A helical minibinder for a barrier-to-autointegration factor-like protein

The target, a barrier-to-autointegration factor-like protein from Mercenaria mercenaria: MPSKKVKKFASEPVGNKHVSEVGGIGEKFGKQLEEEDYEYAKDLLIEFMRLGETERRFKRFLGKLLPRANTKHIQDCYESVAGWCDNYPKEKYLLLYPKHESEE

The starting binder: MSEEEKKKLEKIAEFFSSEAEELIKSIKEDPEATPEEVEKAMKVMLTYAEVALSLLSSKKERKKIEEKFKNIEKEFKNLIKEIESQ

Here is the predicted structure of the unmutated complex.
């Protein structure tokens, strides 16, 4: 059974949520991700989507950025982003495509 | 369709084309990649492009852009064949 944090993240719009709201990511790992320019949860969603939503490659990415994270932390993070993508199939493209329209 | 709307379609097509090409390059450098992973990545990337384009008003301009992604799909399929021949 996924944790309550995983379920909550996957069931809500992402907006500008801090990366520490992602399942498996607490204050300490969130600060580490911020230092790598992953301040927002959407930054992890974008990375997951750029990897083609592939579990193995996303978990490898997480392991490189968070070498002290255990398999539970990594699994929860993966389930959070994958679950969100399953629940918000149309909103995904809005995150991935850079926002340019209002410049003109 | 206005000229501004055409430019937006081309920017969207270029963006997703570039993202797909970078993913293909990344997979080519990944010795652990499997045909299943490549097939999922292909379908996901093509779906992102299709969904983004379907939200635009002009079906005629979408067809021009879809031809661009036809080549990307071919590249993914060639990558799958290459991996399967190992």

The site on the target combines a basic patch (Arg56, Arg57, Arg60), a helix end and turn (Met49 to Thr54), and a largely hydrophobic stretch (Tyr93 to Pro98). The binder meets it with two helices and their connecting loop. Complexes are modelled, and every outcome drawn from them is a prediction rather than a measurement. Each mutant is built on the incumbent, the best design so far, and all replacements are in the binder.

The combination p.Glu37Trp, p.Tyr48Asn and p.Ala52Leu is predicted to be strongly unfavorable for binding. In the incumbent, Glu37 pairs with target Arg56, and Tyr48 lies against target Met49, Glu53 and Leu96. The mutant has no reliable placement, perhaps because it gives up both a charge and a broad ring.

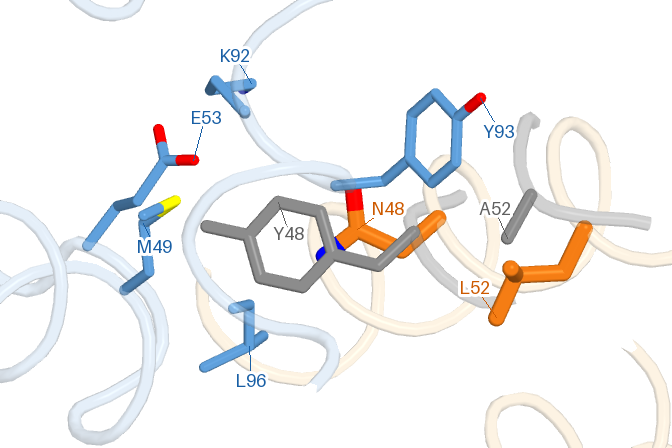
p.Tyr48Asn and p.Ala52Leu, overlaid on the earlier pose near target Met49, Glu53 and Leu96, with old side chains gray, new ones orange and target residues blue. Throughout, dashed lines are the polar contacts of just the one model drawn; the description keeps to bonds found in a majority of the models.

If p.Phe15Trp, p.Ser26Met and p.Glu32Asp are introduced, the predicted verdict is little change. Residue 15 moves from target Leu96, Tyr97 and Pro98 to Arg50. Met26 trades hydrogen bonds with target Arg57 for packing on Leu51, and Asp32 only grazes target Arg56. New packing may offset these losses, but the incumbent stays.

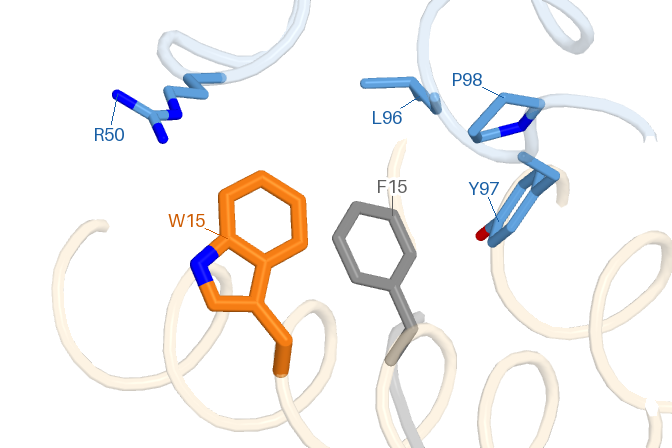
p.Phe15Trp with target Arg50, Leu96, Tyr97 and Pro98.

With p.Ser26Trp, p.Val44Arg and p.Tyr48Leu in place, the binder is expected to bind far worse. No dependable complex emerges. Val44 normally sits against target Gly52 and Glu53, where a long arginine may not fit, and the ring at binder position 48 is again missing.

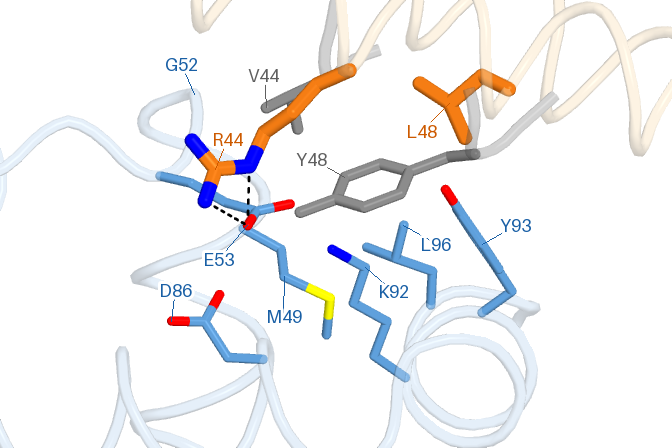
p.Tyr48Leu and p.Val44Arg with target Met49, Gly52, Glu53 and Leu96.

The pair p.Lys11Tyr and p.Met45Leu is likely a setback for modelled binding. Tyr11 reaches target Pro98 and His100, but Leu45 loses the methionine's contact with target Arg50, and the backbone of binder Ser26 releases target Arg57. The added ring apparently does not repay these losses.

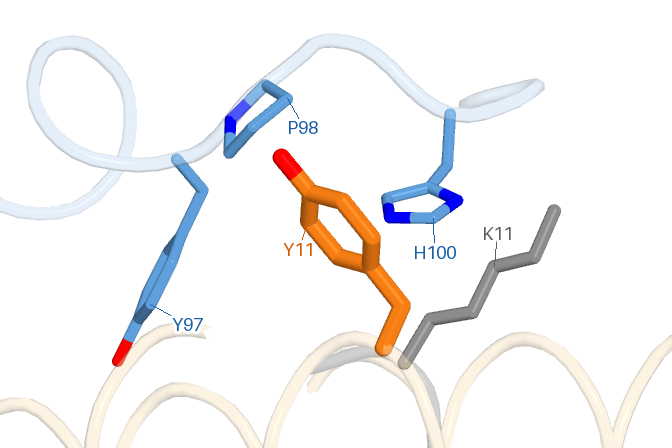
p.Lys11Tyr with target Tyr97, Pro98 and His100.

Against the target, the p.Glu19Trp, p.Ser26Tyr and p.Ile27Glu mutant is predicted to perform worse than the incumbent. Trp19 packs on target Arg50 and Leu96 and bonds to the Arg50 backbone, but the glutamate's salt bridge is gone. Tyr26 packs on target Arg57 instead of hydrogen bonding, while Glu27 pairs with it. Binder Phe15 and Phe16 each lose some packing, so the new bulk may disturb an existing fit.

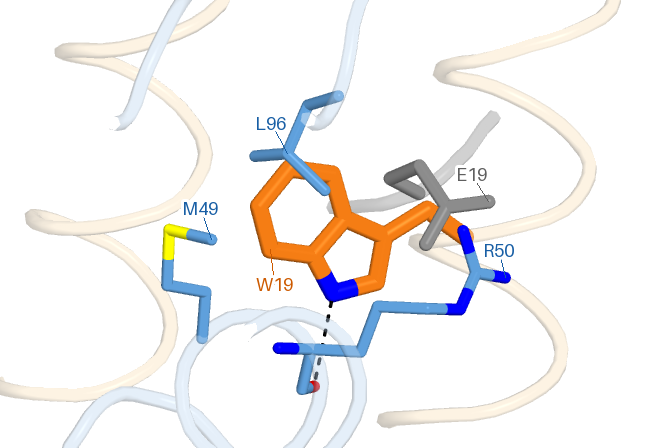
p.Glu19Trp with target Met49, Arg50 and Leu96.

The set p.Glu19Ala, p.Leu23Asn and p.Glu32Phe is computed to be unfavorable for binding. Salt bridges to target Arg50 and Arg56 disappear with the glutamates, and binder Phe15 leaves target Tyr97 and Pro98. Asn23 exchanges packing on target Leu51 for hydrogen bonds to Arg57 and the Arg50 backbone, seemingly too little compensation.

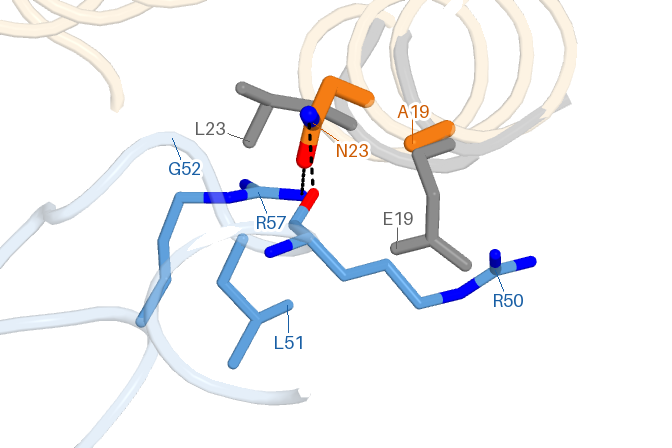
p.Leu23Asn and p.Glu19Ala near target Arg50, Leu51 and Arg57, with the old binder overlaid on the new pose.

If p.Lys8Ser, p.Glu37Asp and p.Ala52Asn are introduced, the prediction is impaired binding. Asp37 keeps the salt bridge to target Arg56, and Asn52 adds a hydrogen bond to the backbone of target Tyr93. The cost may lie elsewhere: Ser8 falls out of contact, binder Phe15 leaves target Pro98, and binder Ser26 loses its backbone bond to target Arg57.

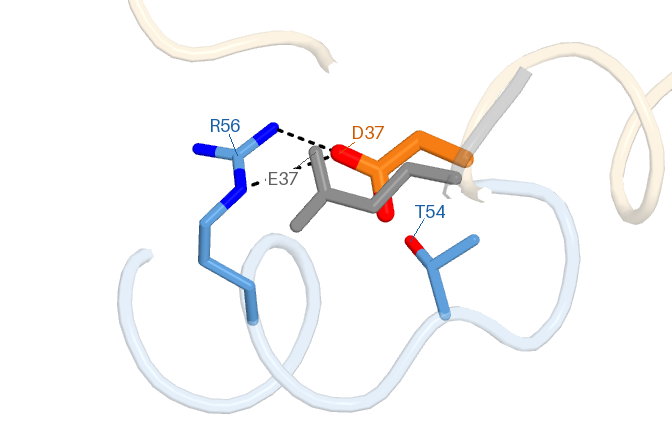
p.Glu37Asp with target Thr54 and Arg56.

With p.Glu37Tyr and p.Ala52Val, the binder is expected to bind much worse. The model finds no convincing pose. Tyrosine cannot replace the acid's salt bridge to target Arg56, and valine may crowd a position that suits alanine. Every mutant at binder position 37 also alters 52, so these explanations cannot be separated.

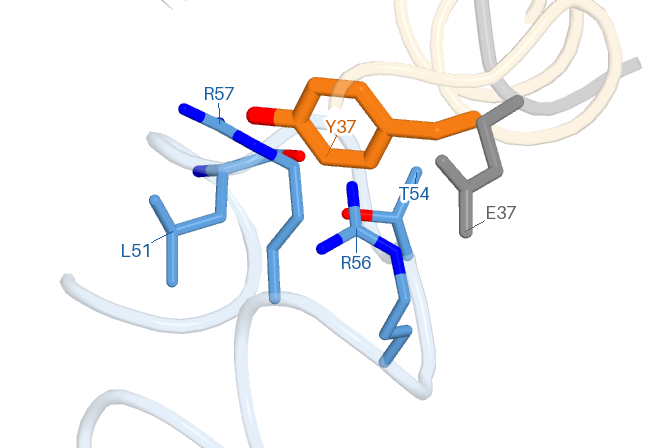
p.Glu37Tyr overlaid on the earlier pose near target Thr54, Arg56 and Arg57.

The combination p.Lys40Arg, p.Thr47Gly and p.Val51Thr is likely an improvement in predicted binding. Arg40 keeps the lysine's hydrogen bond to the backbone of target Glu53. Thr51 packs on target Tyr93 as valine did, Gly47 brushes the same ring, and binder Glu37 gains contact with target Thr54. These small shifts do not clearly explain the gain. All three replacements are carried forward.

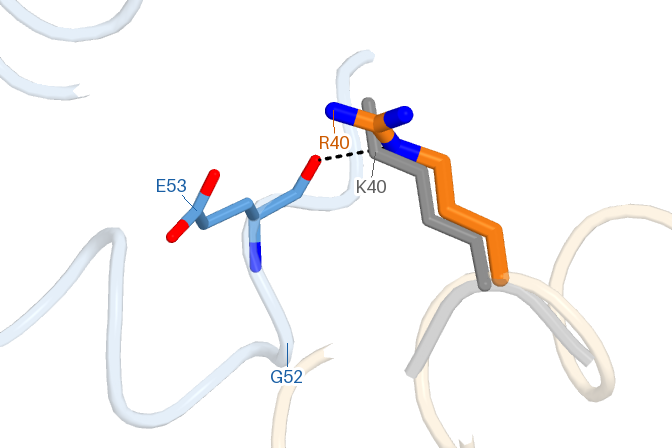
p.Lys40Arg with target Gly52 and Glu53.

Against the target, the p.Asp30Glu and p.Glu32Asp mutant is predicted to perform far worse than the incumbent. Asp30 bridges target Arg56, Arg57 and Arg60, whereas Glu30 misses Arg60, and the backbone bond from binder Ser26 to target Arg57 also goes. Asp32 keeps its salt bridges and appeared earlier in a neutral mutant, so suspicion falls on position 30. Charge is unchanged, which suggests that side-chain length matters.

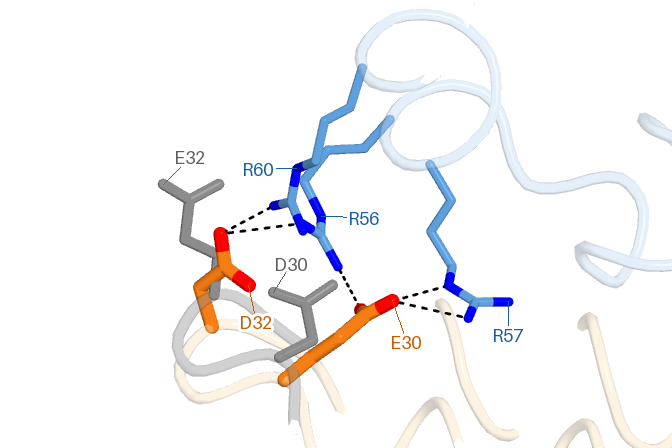
p.Asp30Glu and p.Glu32Asp with target Arg56, Arg57 and Arg60.

The pair p.Glu4Thr and p.Leu55Ala is predicted to be roughly neutral for binding. Residue 4 has no lasting contact in either form, and Ala55 gives up only a glancing touch on target Leu94. Little changes at the interface, and the incumbent is retained.

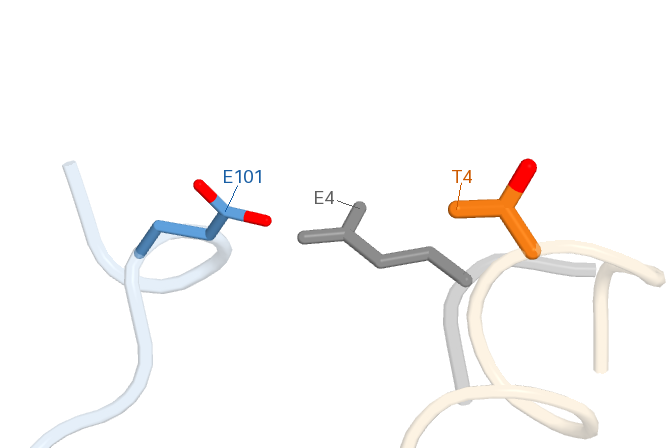
p.Glu4Thr with target Glu101.

If p.Phe16Val, p.Asp30Phe and p.Glu32Arg are introduced, the computed verdict is severe impairment. The binder finds no trustworthy position. Its loop loses the acids that face the target's arginines and gains a potentially repelling positive charge, while valine removes the ring that lay on target Leu96 and Tyr97.

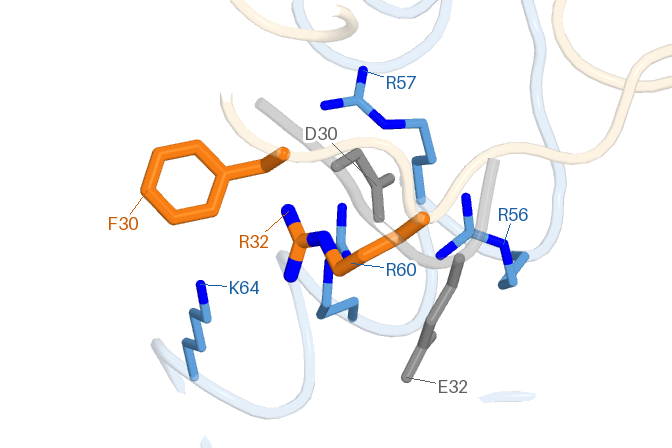
p.Asp30Phe and p.Glu32Arg overlaid on the earlier pose near target Arg56, Arg57 and Arg60.

With p.Ser26Asp, p.Asp30Tyr and p.Arg40Lys in place, the binder is expected to bind far worse. The complex is too uncertain to read contacts from. Lys40 merely restores the starting residue, so the likelier inference is that an acid at position 26 cannot stand in for Asp30 at the basic patch.

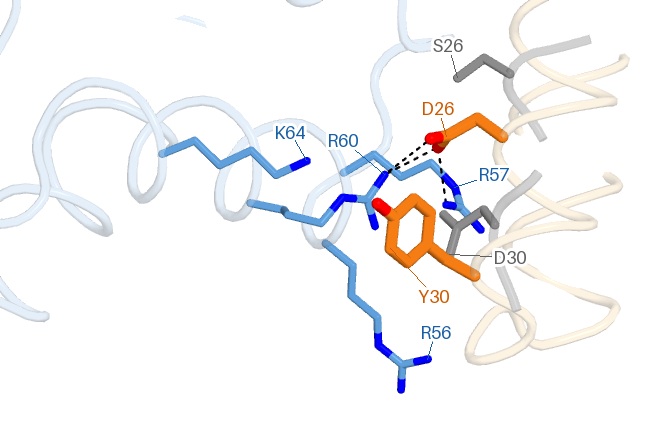
p.Asp30Tyr and p.Ser26Asp with target Arg56, Arg57 and Arg60.

The set p.Phe15Tyr, p.Glu19Gln and p.Glu32Asp is likely a setback in the prediction. Tyr15 hydrogen bonds to target Arg50 but leaves Pro98. Gln19, shaped like glutamate but uncharged, scarcely reaches target Arg50, and Asp32 slips away from target Arg56 and Arg60. Weaker charge pairing is a plausible cause.

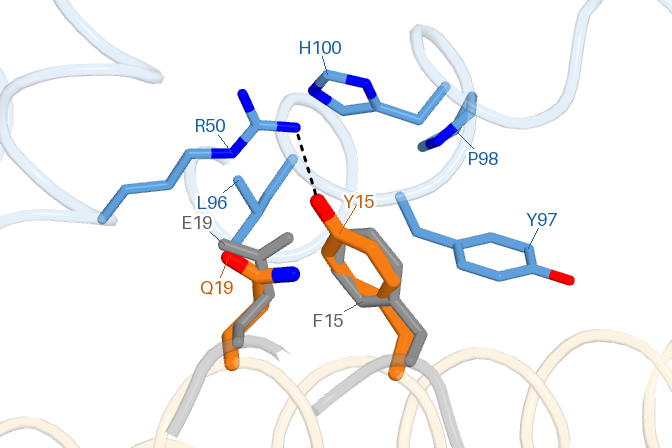
p.Phe15Tyr and p.Glu19Gln with target Arg50, Leu96, Tyr97 and Pro98.

Against the target, the p.Phe15Ser, p.Glu19Arg and p.Leu55Met mutant is modelled as performing worse than the incumbent. Ser15 abandons the hydrophobic stretch, and Met55 makes no steady contact. Arg19 bonds to the backbone of target Leu96 but puts a positive charge beside target Arg50, probably turning attraction into repulsion.

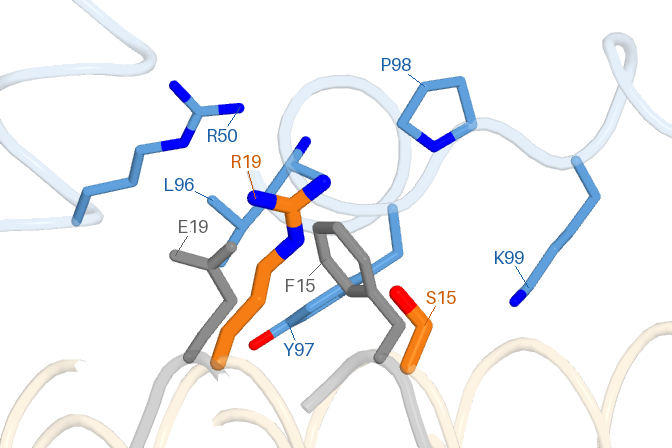
p.Glu19Arg and p.Phe15Ser with target Arg50, Leu96, Tyr97 and Pro98.

The combination p.Phe16Tyr, p.Ile27Phe and p.Tyr48Phe is predicted to be strongly favorable for binding. Tyr16 keeps a ring on target Leu96, shifts its other packing from Tyr97 to Tyr93, and hydrogen bonds to the Tyr93 backbone. Phe27 packs on target Arg57, which isoleucine hardly reached; aromatic faces generally suit arginine's flat, charged end. Phe48 gives up the hydrogen bond to target Glu53 but stays on Tyr93 and Leu96, suggesting that the ring matters more than the hydroxyl. No replacement can be credited alone, and all three enter the incumbent.

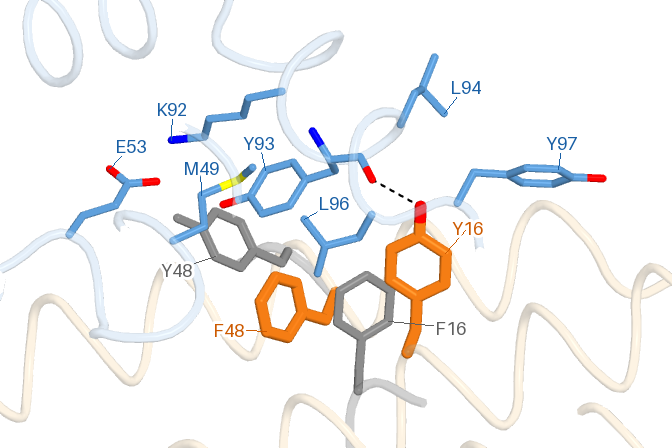
p.Tyr48Phe and p.Phe16Tyr with target Glu53, Tyr93, Leu96 and Tyr97.

If p.Lys8Arg and p.Ala49Lys are introduced, the predicted verdict is improvement. Arg8 lies along target Tyr97, Pro98 and His100, whereas lysine rested on Glu101. Binder Glu4 now reaches target His100, and binder Glu5 hydrogen bonds to target Tyr97, although some packing elsewhere is lost. Closer engagement of the first helix may explain the gain, but Lys49, with no steady target contact, could contribute indirectly. Both are kept.

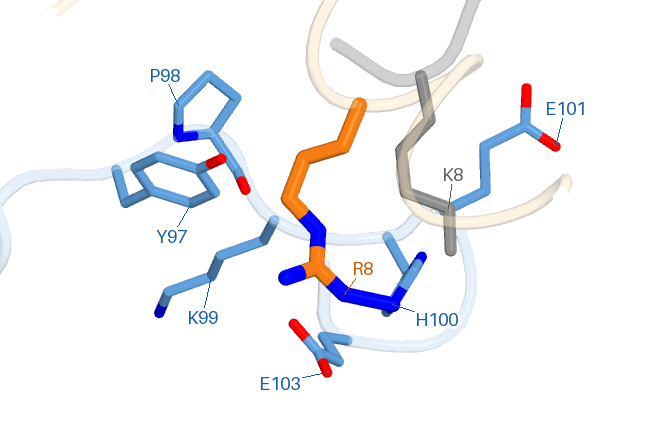
p.Lys8Arg with target Tyr97, Pro98, His100 and Glu101.

This last mutant is the best overall, with a confidently modelled interface and far better predicted binding than the start. It carries p.Lys8Arg, p.Phe16Tyr, p.Ile27Phe, p.Lys40Arg, p.Thr47Gly, p.Tyr48Phe, p.Ala49Lys and p.Val51Thr.

The final binder: MSEEEKKRLEKIAEFYSSEAEELIKSFKEDPEATPEEVERAMKVMLGFKETALSLLSSKKERKKIEEKFKNIEKEFKNLIKEIESQ

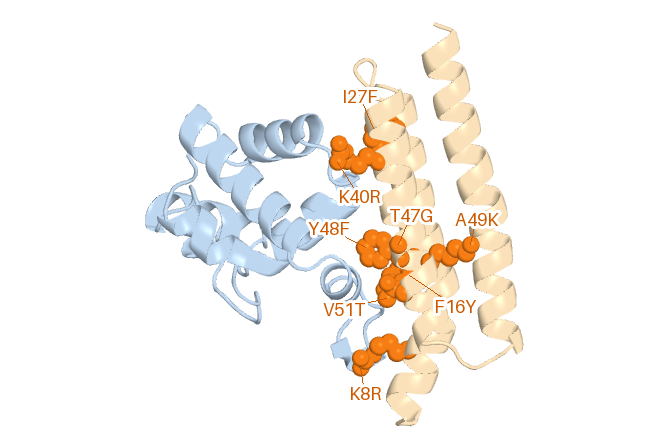
The final complex, target pale blue and binder pale orange, with side chains that differ from the start as orange spheres.

For this target, the predictions favor acids opposite the arginines. Binder Asp30 meets target Arg56, Arg57 and Arg60, supported by Glu32 and Glu37 at Arg56, while binder Glu19 pairs with target Arg50. They also favor aromatic rings at binder positions 15, 16 and 48 over the target's Tyr93 to Pro98 stretch, with a hydroxyl at 16 to reach the backbone. The best design adds Phe27 against target Arg57, Arg8 along Tyr97 to His100, and Arg40 and a compact Val44 against Glu53.

The predictions disfavor removing or reversing the charge at binder position 19, replacing Asp30 even with glutamate, and losing the rings at 15, 16 or 48. Aromatics at 37 and larger residues at 52 are also best avoided. Because every mutant combines replacements, these preferences remain inferences.